User: A methionine sits on a helix of my target, a PTS EIIB type-2 domain-containing protein from Bacillota, near two loops. How does a 79-residue minibinder meet this site?

Target: MAGKLKLLVCCGNGAGTSMMIKLNVEKVTKKMGLGIQEIRHCAVSEGKSAAGQYDIVLCSKNFVSMFADAEKRGTKIVGLKNVMSAKEIEEGLAAAINK

Starting binder: SESDRYSTRELEAIFRRFARRLDVAARRGPRAARRLLREFERFQAGFDFDRLPKRIIRQALDLVDEMEDRLEAARRAAQ

Co-folded model of the target and the binder:
């Protein structure tokens, strides 16, 4: 995947949880050397409507089905079992980028 | 990892202490609330969340959500 990526972080929790996950994603993307245009965090309901504008959505695996329309339109969905797992975030991003 | 220094019971007690301090910090104002939030973030910054029980992770995230809510409320009260 060429160019800079737009990432959306949605977890279904409050603003603090989304911020913490976003910070963790930022650390992982820096470790991976990814070009990032934007990392936005928001509630799942807001993210559902916005997801199609992003390259990759990261969310709790419980919410993956809510992004099915965006996935059909080309957005990659990374569902996380442990939303704070750096390993899951890295593996999910790597898989999304290579498709 | 820093989380290896603590048992789950110790972490729960530490989280409860942060929650009690949040009541005081939020009443003082948004700067005190933000300072406490930064302290909690530093406390858990070295944690390996892949090694923590789900219950502990949920408690940490619930606490940071409460801290953000109280910080926002304190900011609105100061305007």

Model: The structures and binding outcomes here all come from computation, with nothing measured in a lab. That methionine, target Met20, touches binder Gln44 in helix 2 and Val64 in helix 3. Binder Phe49, Ile57 and Leu61 rest against target Met84, while binder Asp50 hydrogen-bonds to target Ser85. Binder Asp65 bonds to the target backbone at Gly14, Gly16 and Thr17, where a helix begins. Each variant is compared with the parent, the best design up to that point.

User: What does Glu41Met/Phe49Tyr do?

Model: It is expected to help greatly and becomes the parent. In helix 2, Glu41 only grazes target Met19 and Met20, and Met41 has no lasting contact. In the binder's loop, Phe49 touches target Met84 and makes a backbone hydrogen bond to Asn82, whereas Tyr49 lies against Met20. The binder shifts, bringing Leu61 onto Met20 too. Covering that greasy side chain may matter, but neither mutation can be credited alone.

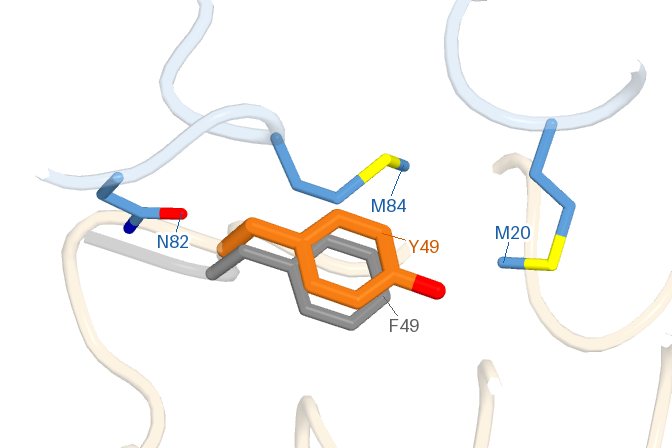
Phe49Tyr is shown near target Met20, Asn82 and Met84, with the old side chain gray, the new one orange and target residues blue. Each close-up shows one of several predicted models, with close polar atoms joined by dashes; the text counts only contacts that most of the models share.

User: And Leu61Ser?

Model: This should hurt badly. Leu61, in helix 3, nestles against target Met20 and Met84, and with serine no reliable pose emerges. A small polar side chain probably cannot fill the hydrophobic space between the methionines.

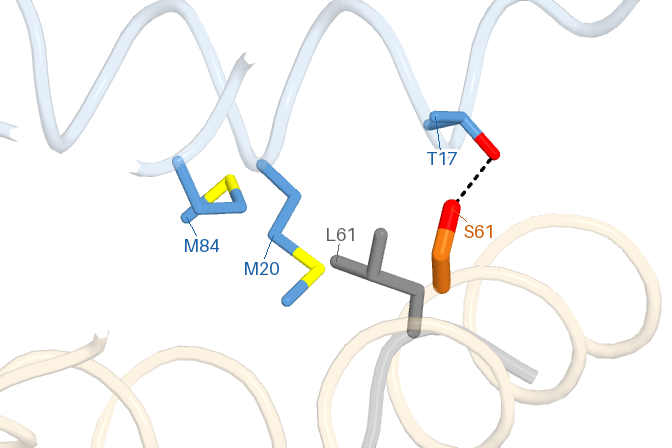
Leu61Ser appears with target Thr17, Met20 and Met84.

User: How about Val64Pro?

Model: Expect it to hurt a great deal. Val64 has no persistent target contact in this parent. Pro64 touches target Gly16, and the binder moves so that Leu61 reaches target Val83. Proline lacks the backbone NH that a helix needs, so distortion of helix 3 may outweigh the added contacts.

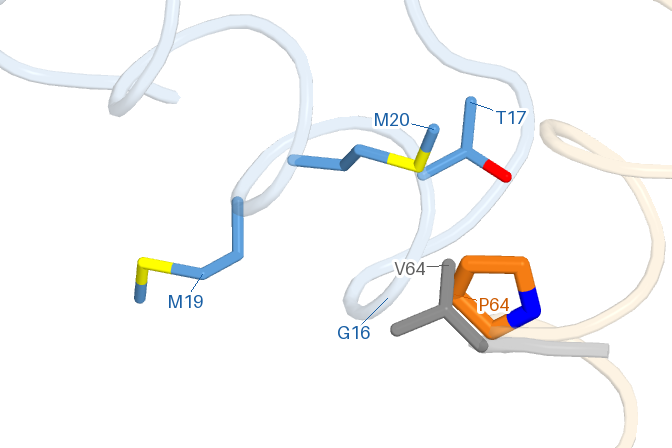
Val64Pro sits beside target Gly16, Thr17, Met19 and Met20.

User: What happens with Leu37Gln/Tyr49Phe?

Model: The pair is expected to hurt. Position 37, in helix 2, has no steady hold on the target with either residue. The pose changes, and Phe49 trades tyrosine's contact with target Met20 for Met84 and a backbone hydrogen bond to Asn82. That exchange could be the cost, though Gln37 may contribute.

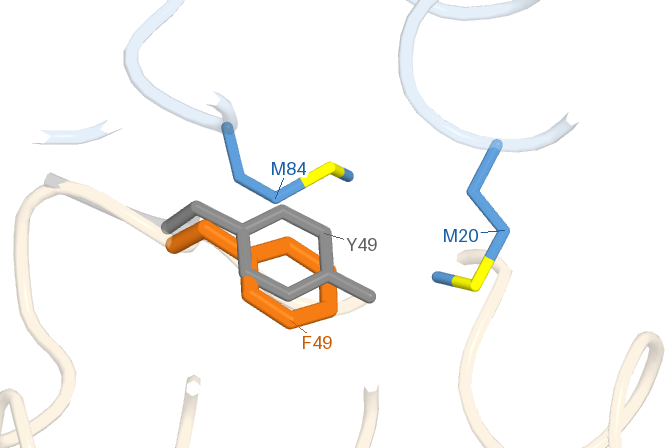
Tyr49Phe is drawn with target Met20 and Met84.

User: Next, Asp50Lys/Leu61Ser?

Model: It is predicted to hurt severely, leaving no dependable pose. Loop residue Asp50 makes no regular target contact in this parent, while Leu61 covers target Met20 and Met84. Leu61Ser alone does similar damage, so this says little about the charge reversal.

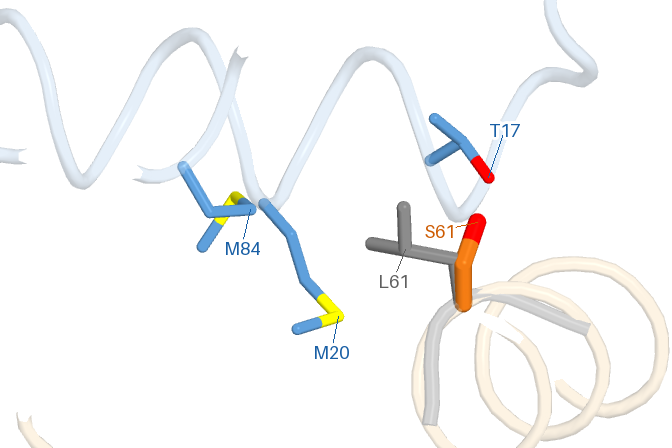
Leu61Ser is shown by target Thr17, Met20 and Met84, with the variant overlaid on the parent's pose.

User: What about Tyr49Asp?

Model: That is expected to hurt heavily. Tyr49 leans on target Met20, and with aspartate the binder cannot be placed with confidence. A short, charged side chain is presumably a poor substitute for a broad ring against methionine.

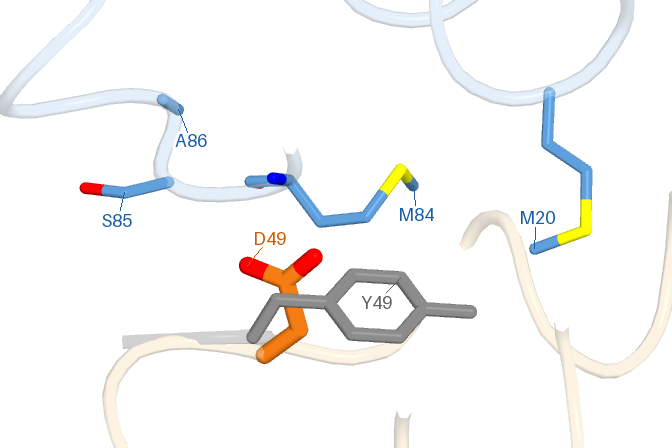
Tyr49Asp is superimposed on the parent's pose near target Met20, Met84, Ser85 and Ala86.

User: How does Ala45Lys/Asp65Leu fare?

Model: It should hurt substantially, and its placement is uncertain. Neither Ala45 in helix 2 nor Asp65 in helix 3 consistently touches the target in this parent, so the contacts offer no explanation. Leucine cannot make the side-chain hydrogen bonds that Asp65 forms in the starting design, but the lysine could also be responsible.

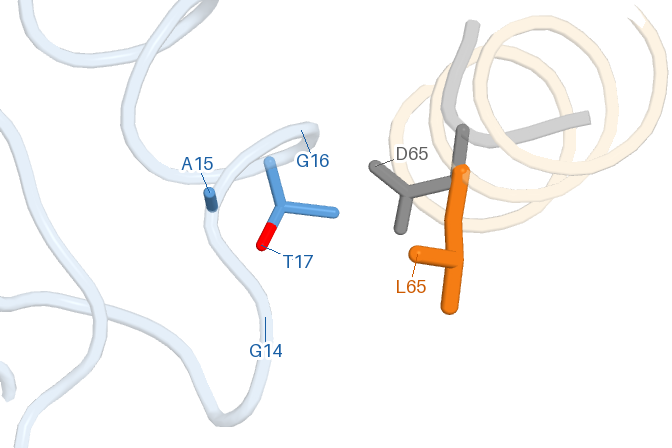
Asp65Leu is pictured with target Gly14, Ala15, Gly16 and Thr17.

User: And Gln44Ala/Leu61Tyr?

Model: Together they are expected to hurt a lot, with no trustworthy pose. Gln44 merely brushes target Met84, whereas Leu61 sits against both Met20 and Met84. Tyrosine may be too bulky for leucine's place, although this pair does not isolate it.

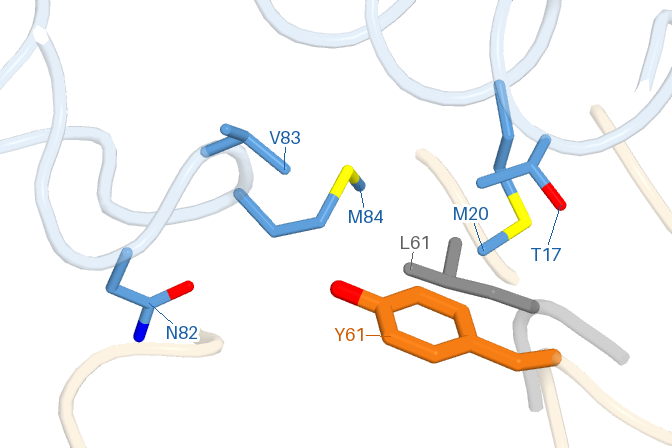
Leu61Tyr appears among target Thr17, Met20, Asn82, Val83 and Met84.

User: What of Tyr49Phe/Glu68Asp?

Model: This is predicted to hurt. Phe49 keeps the contact with target Met20 and adds a backbone-to-backbone hydrogen bond with Gly16. In helix 3, Asp68 reaches target Lys87, where Glu68 has no stable partner. These gains do not explain the decline. Both variants restoring Phe49 fall behind, suggesting a preference for tyrosine, but each carries a second mutation.

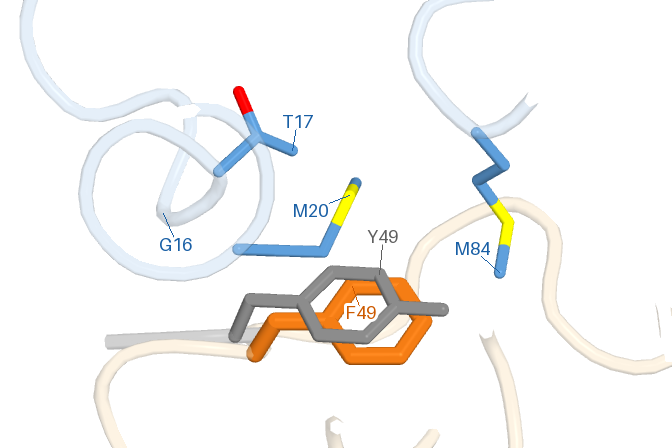
Tyr49Phe is shown with target Gly16, Thr17, Met20 and Met84, the parent laid onto the variant's pose.

User: What is the prediction for Leu37Met/Gln44Ala?

Model: It is expected to help, and both mutations carry into the new parent. Met37 reaches target Met19, which Leu37 does not steadily touch, and position 44 swaps a faint contact with Met84 for one with Met20. The binder repositions, and Asp50 gains a hydrogen bond to the backbone of target Ala86. Methionine's reach or alanine's small size might allow this fit. In this pose, Tyr49 lies on target Met84 and Asp65 meets the start of the target helix, as in the starting design.

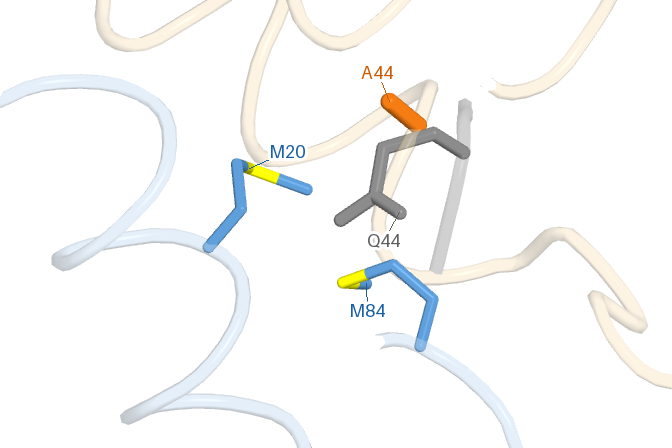
Gln44Ala is drawn beside target Met20 and Met84.

User: How about Ala45Gln/Glu68Val?

Model: It is expected to make little difference, so the parent stays. Gln45 retains alanine's backbone hydrogen bond to target Lys27 and also touches Leu23. Val68 meets target Gly16 where Glu68 meets Ala15. Both positions seem to have some latitude, unless opposing effects cancel.

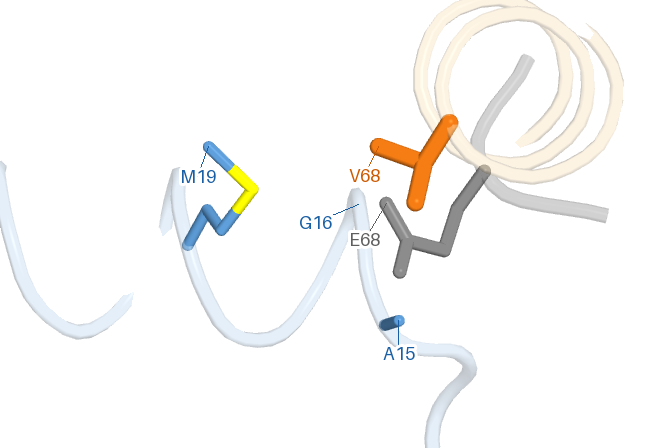
Glu68Val appears next to target Ala15, Gly16 and Met19.

User: And Asp65Glu/Glu68Met?

Model: These should hurt considerably. Asp65 hydrogen-bonds to target Thr17 and the backbone of Gly16 and Thr17, suiting the free NH groups at a helix's start. Glu65 keeps those bonds and adds one to Gly14, while position 68 moves from target Ala15 to Met19. The contacts show no obvious loss. The longer glutamate may fit with strain, or Met68 may be at fault.

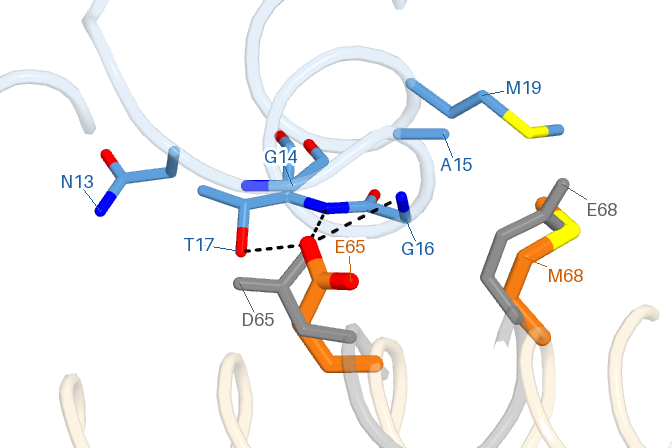
Asp65Glu/Glu68Met is shown along target Asn13 through Thr17 and Met19.

User: What does Ala44Glu/Asp65Pro do?

Model: It is expected to hurt sharply, and no convincing pose remains. Ala44 lightly touches target Met20, and Asp65 holds the Gly14 to Thr17 stretch. Proline removes that carboxylate and may bend helix 3, while glutamate puts a charge near methionine. Either could do harm.

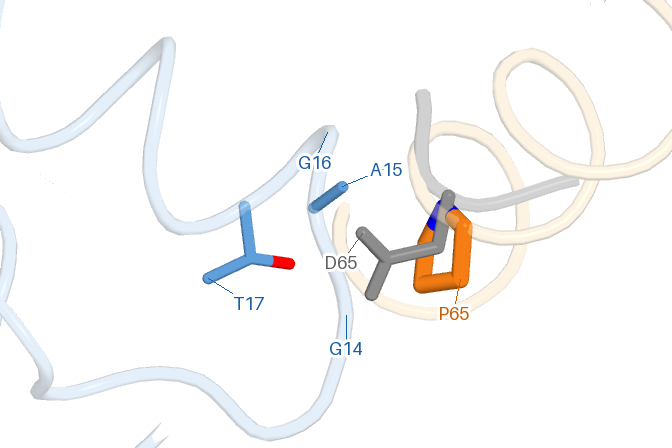
Asp65Pro is overlaid on the parent's pose by target Gly14, Ala15, Gly16 and Thr17.

User: Next, Met41Gln/Tyr49Arg?

Model: Expect this to hurt greatly, with the binder's position unresolved. In this parent, Met41 rests on target Met19 and Met20, and Tyr49 covers Met84 and makes a backbone hydrogen bond to Asn82. Both replacements are more polar, which probably suits the methionines poorly.

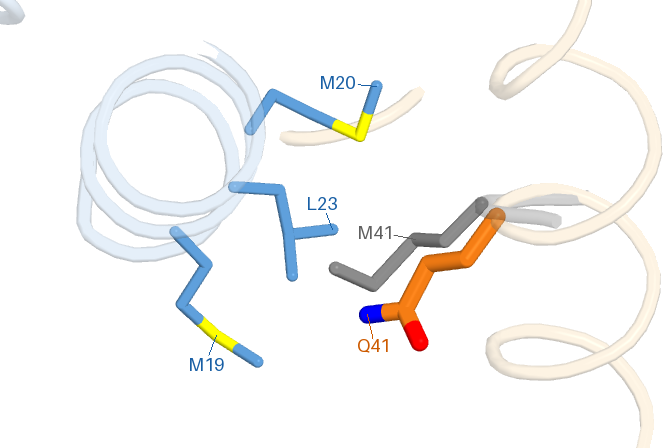
Met41Gln is placed on the parent's pose beside target Met19, Met20 and Leu23.

User: How does Val64Ala/Asp65Glu compare?

Model: It is predicted to hurt badly. Ala64 keeps valine's contact with target Met20 but loses Gly16. Glu65 still bonds to the backbone of Gly16 and Thr17, but loses the other Thr17 bond and fits less closely against both. Binder Met41 leaves target Met19, while Ile57 gains Met84 and Glu68 gains Gly16. Both Glu65 variants do poorly, hinting that aspartate's length matters, though neither isolates it.

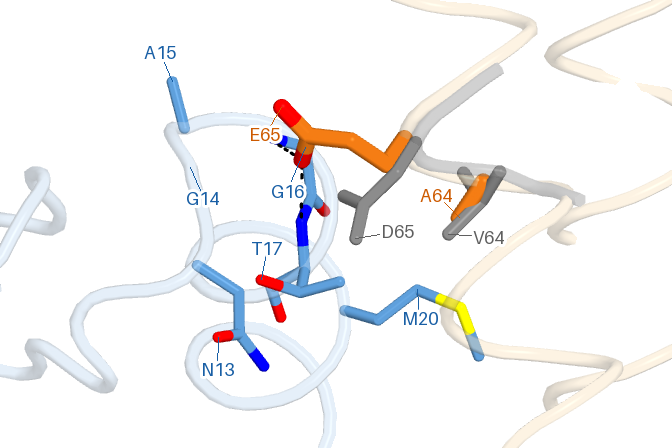
Val64Ala/Asp65Glu is drawn with target Asn13 through Thr17 and Met20.

User: What about Asp50Glu/Ile57Ser?

Model: That pair should hurt a great deal. Glu50 reproduces aspartate's hydrogen bonds to target Ser85 and the backbone of Ala86 and Lys87. In helix 3, Ser57 loses isoleucine's light touch on target Asn82 and Met84. So small a change hardly explains the result. Ile57 may support the binder's fold, or glutamate may make the same bonds less comfortably.

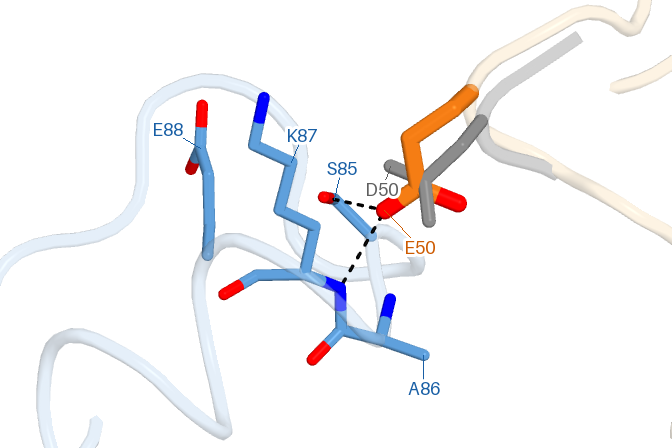
Asp50Glu appears with target Ser85, Ala86, Lys87 and Glu88.

User: And Ala45Pro/Leu61Arg?

Model: It is expected to hurt severely and yields no credible pose. Ala45 has its backbone bond to target Lys27, and Leu61 fits against Thr17, Met20 and Met84, with a backbone bond to Thr17. Proline may disrupt helix 2, and arginine brings charge into a largely hydrophobic spot. Their effects cannot be separated.

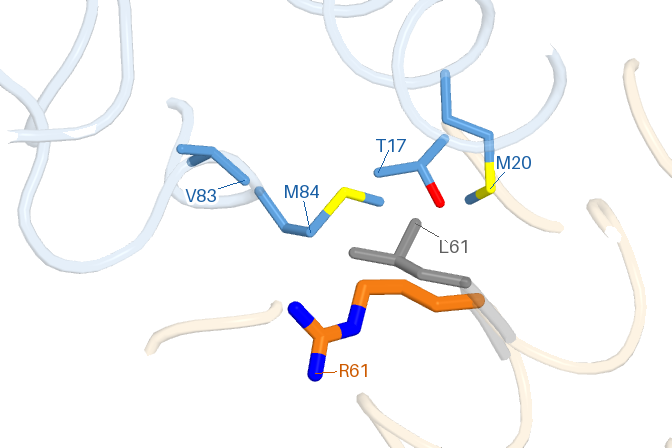
Leu61Arg is pictured among target Thr17, Met20, Val83 and Met84.

User: What happens with Met41Phe?

Model: This mutation is predicted to hurt heavily. Phe41 keeps methionine's contacts with target Met19 and Met20 and adds Leu23, so lost contact is not the cause. A rigid ring may fit this surface less well than a flexible chain.

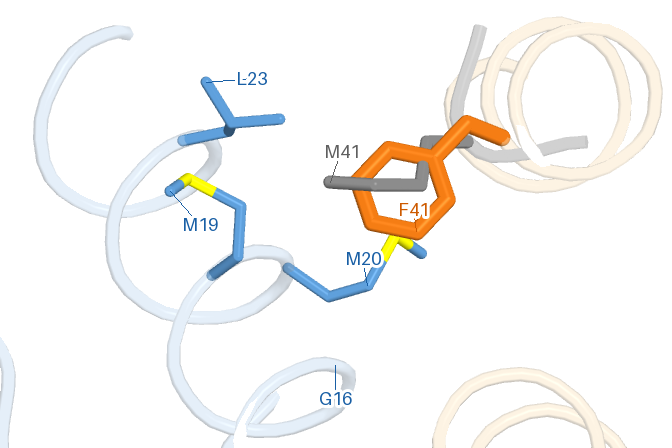
Met41Phe is shown against target Gly16, Met19, Met20 and Leu23.

User: How about Ala45Leu?

Model: It is expected to help and becomes the parent. Leu45 preserves alanine's backbone hydrogen bond to target Lys27 and adds contacts with Met20, Leu23 and Asn24. Its larger nonpolar side chain probably covers a patch of the target helix that alanine leaves open.

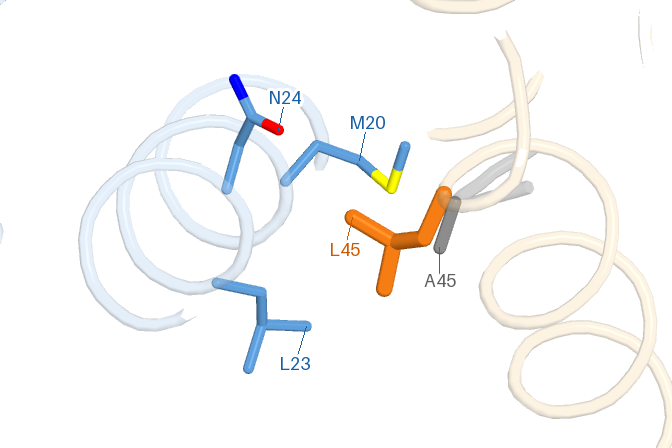
Ala45Leu sits beside target Met20, Leu23 and Asn24.

User: Which design is best overall, and what does this target want?

Model: The best carries Leu37Met/Glu41Met/Gln44Ala/Ala45Leu/Phe49Tyr. It is predicted to bind far better than the starting design, and its interface is modelled with confidence.

Final binder: SESDRYSTRELEAIFRRFARRLDVAARRGPRAARRLMREFMRFALGFDYDRLPKRIIRQALDLVDEMEDRLEAARRAAQ

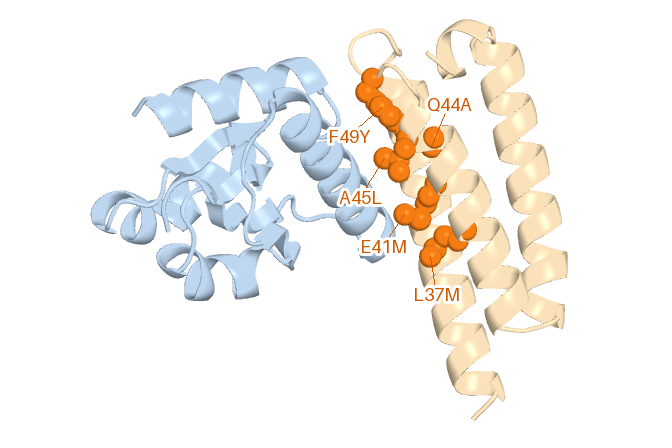
The whole final complex shows the target in pale blue, the binder in pale orange and the side chains that differ from the start as orange spheres.

The predictions favor surrounding target Met20 with medium-sized hydrophobic side chains: binder Met41, Leu45, Leu61 and Val64. Leu61 also reaches target Met84, which Tyr49 covers from the binder's loop. Single mutations support the choices at 41, 45 and 61, and a ring over aspartate at 49. Met37 and Ala44 are favored as a pair, though neither is a main contact in the final design.

On either side of this patch, the predictions favor short carboxylates facing the target backbone, with binder Asp65 at Gly16 and Thr17, and Asp50 at Ser85 through Lys87. The preference for aspartate over glutamate rests only on paired mutations. They disfavor small polar or charged residues at 49 and 61, phenylalanine at 41, and proline within the binding helices. Fit appears to matter more than simply touching additional target residues.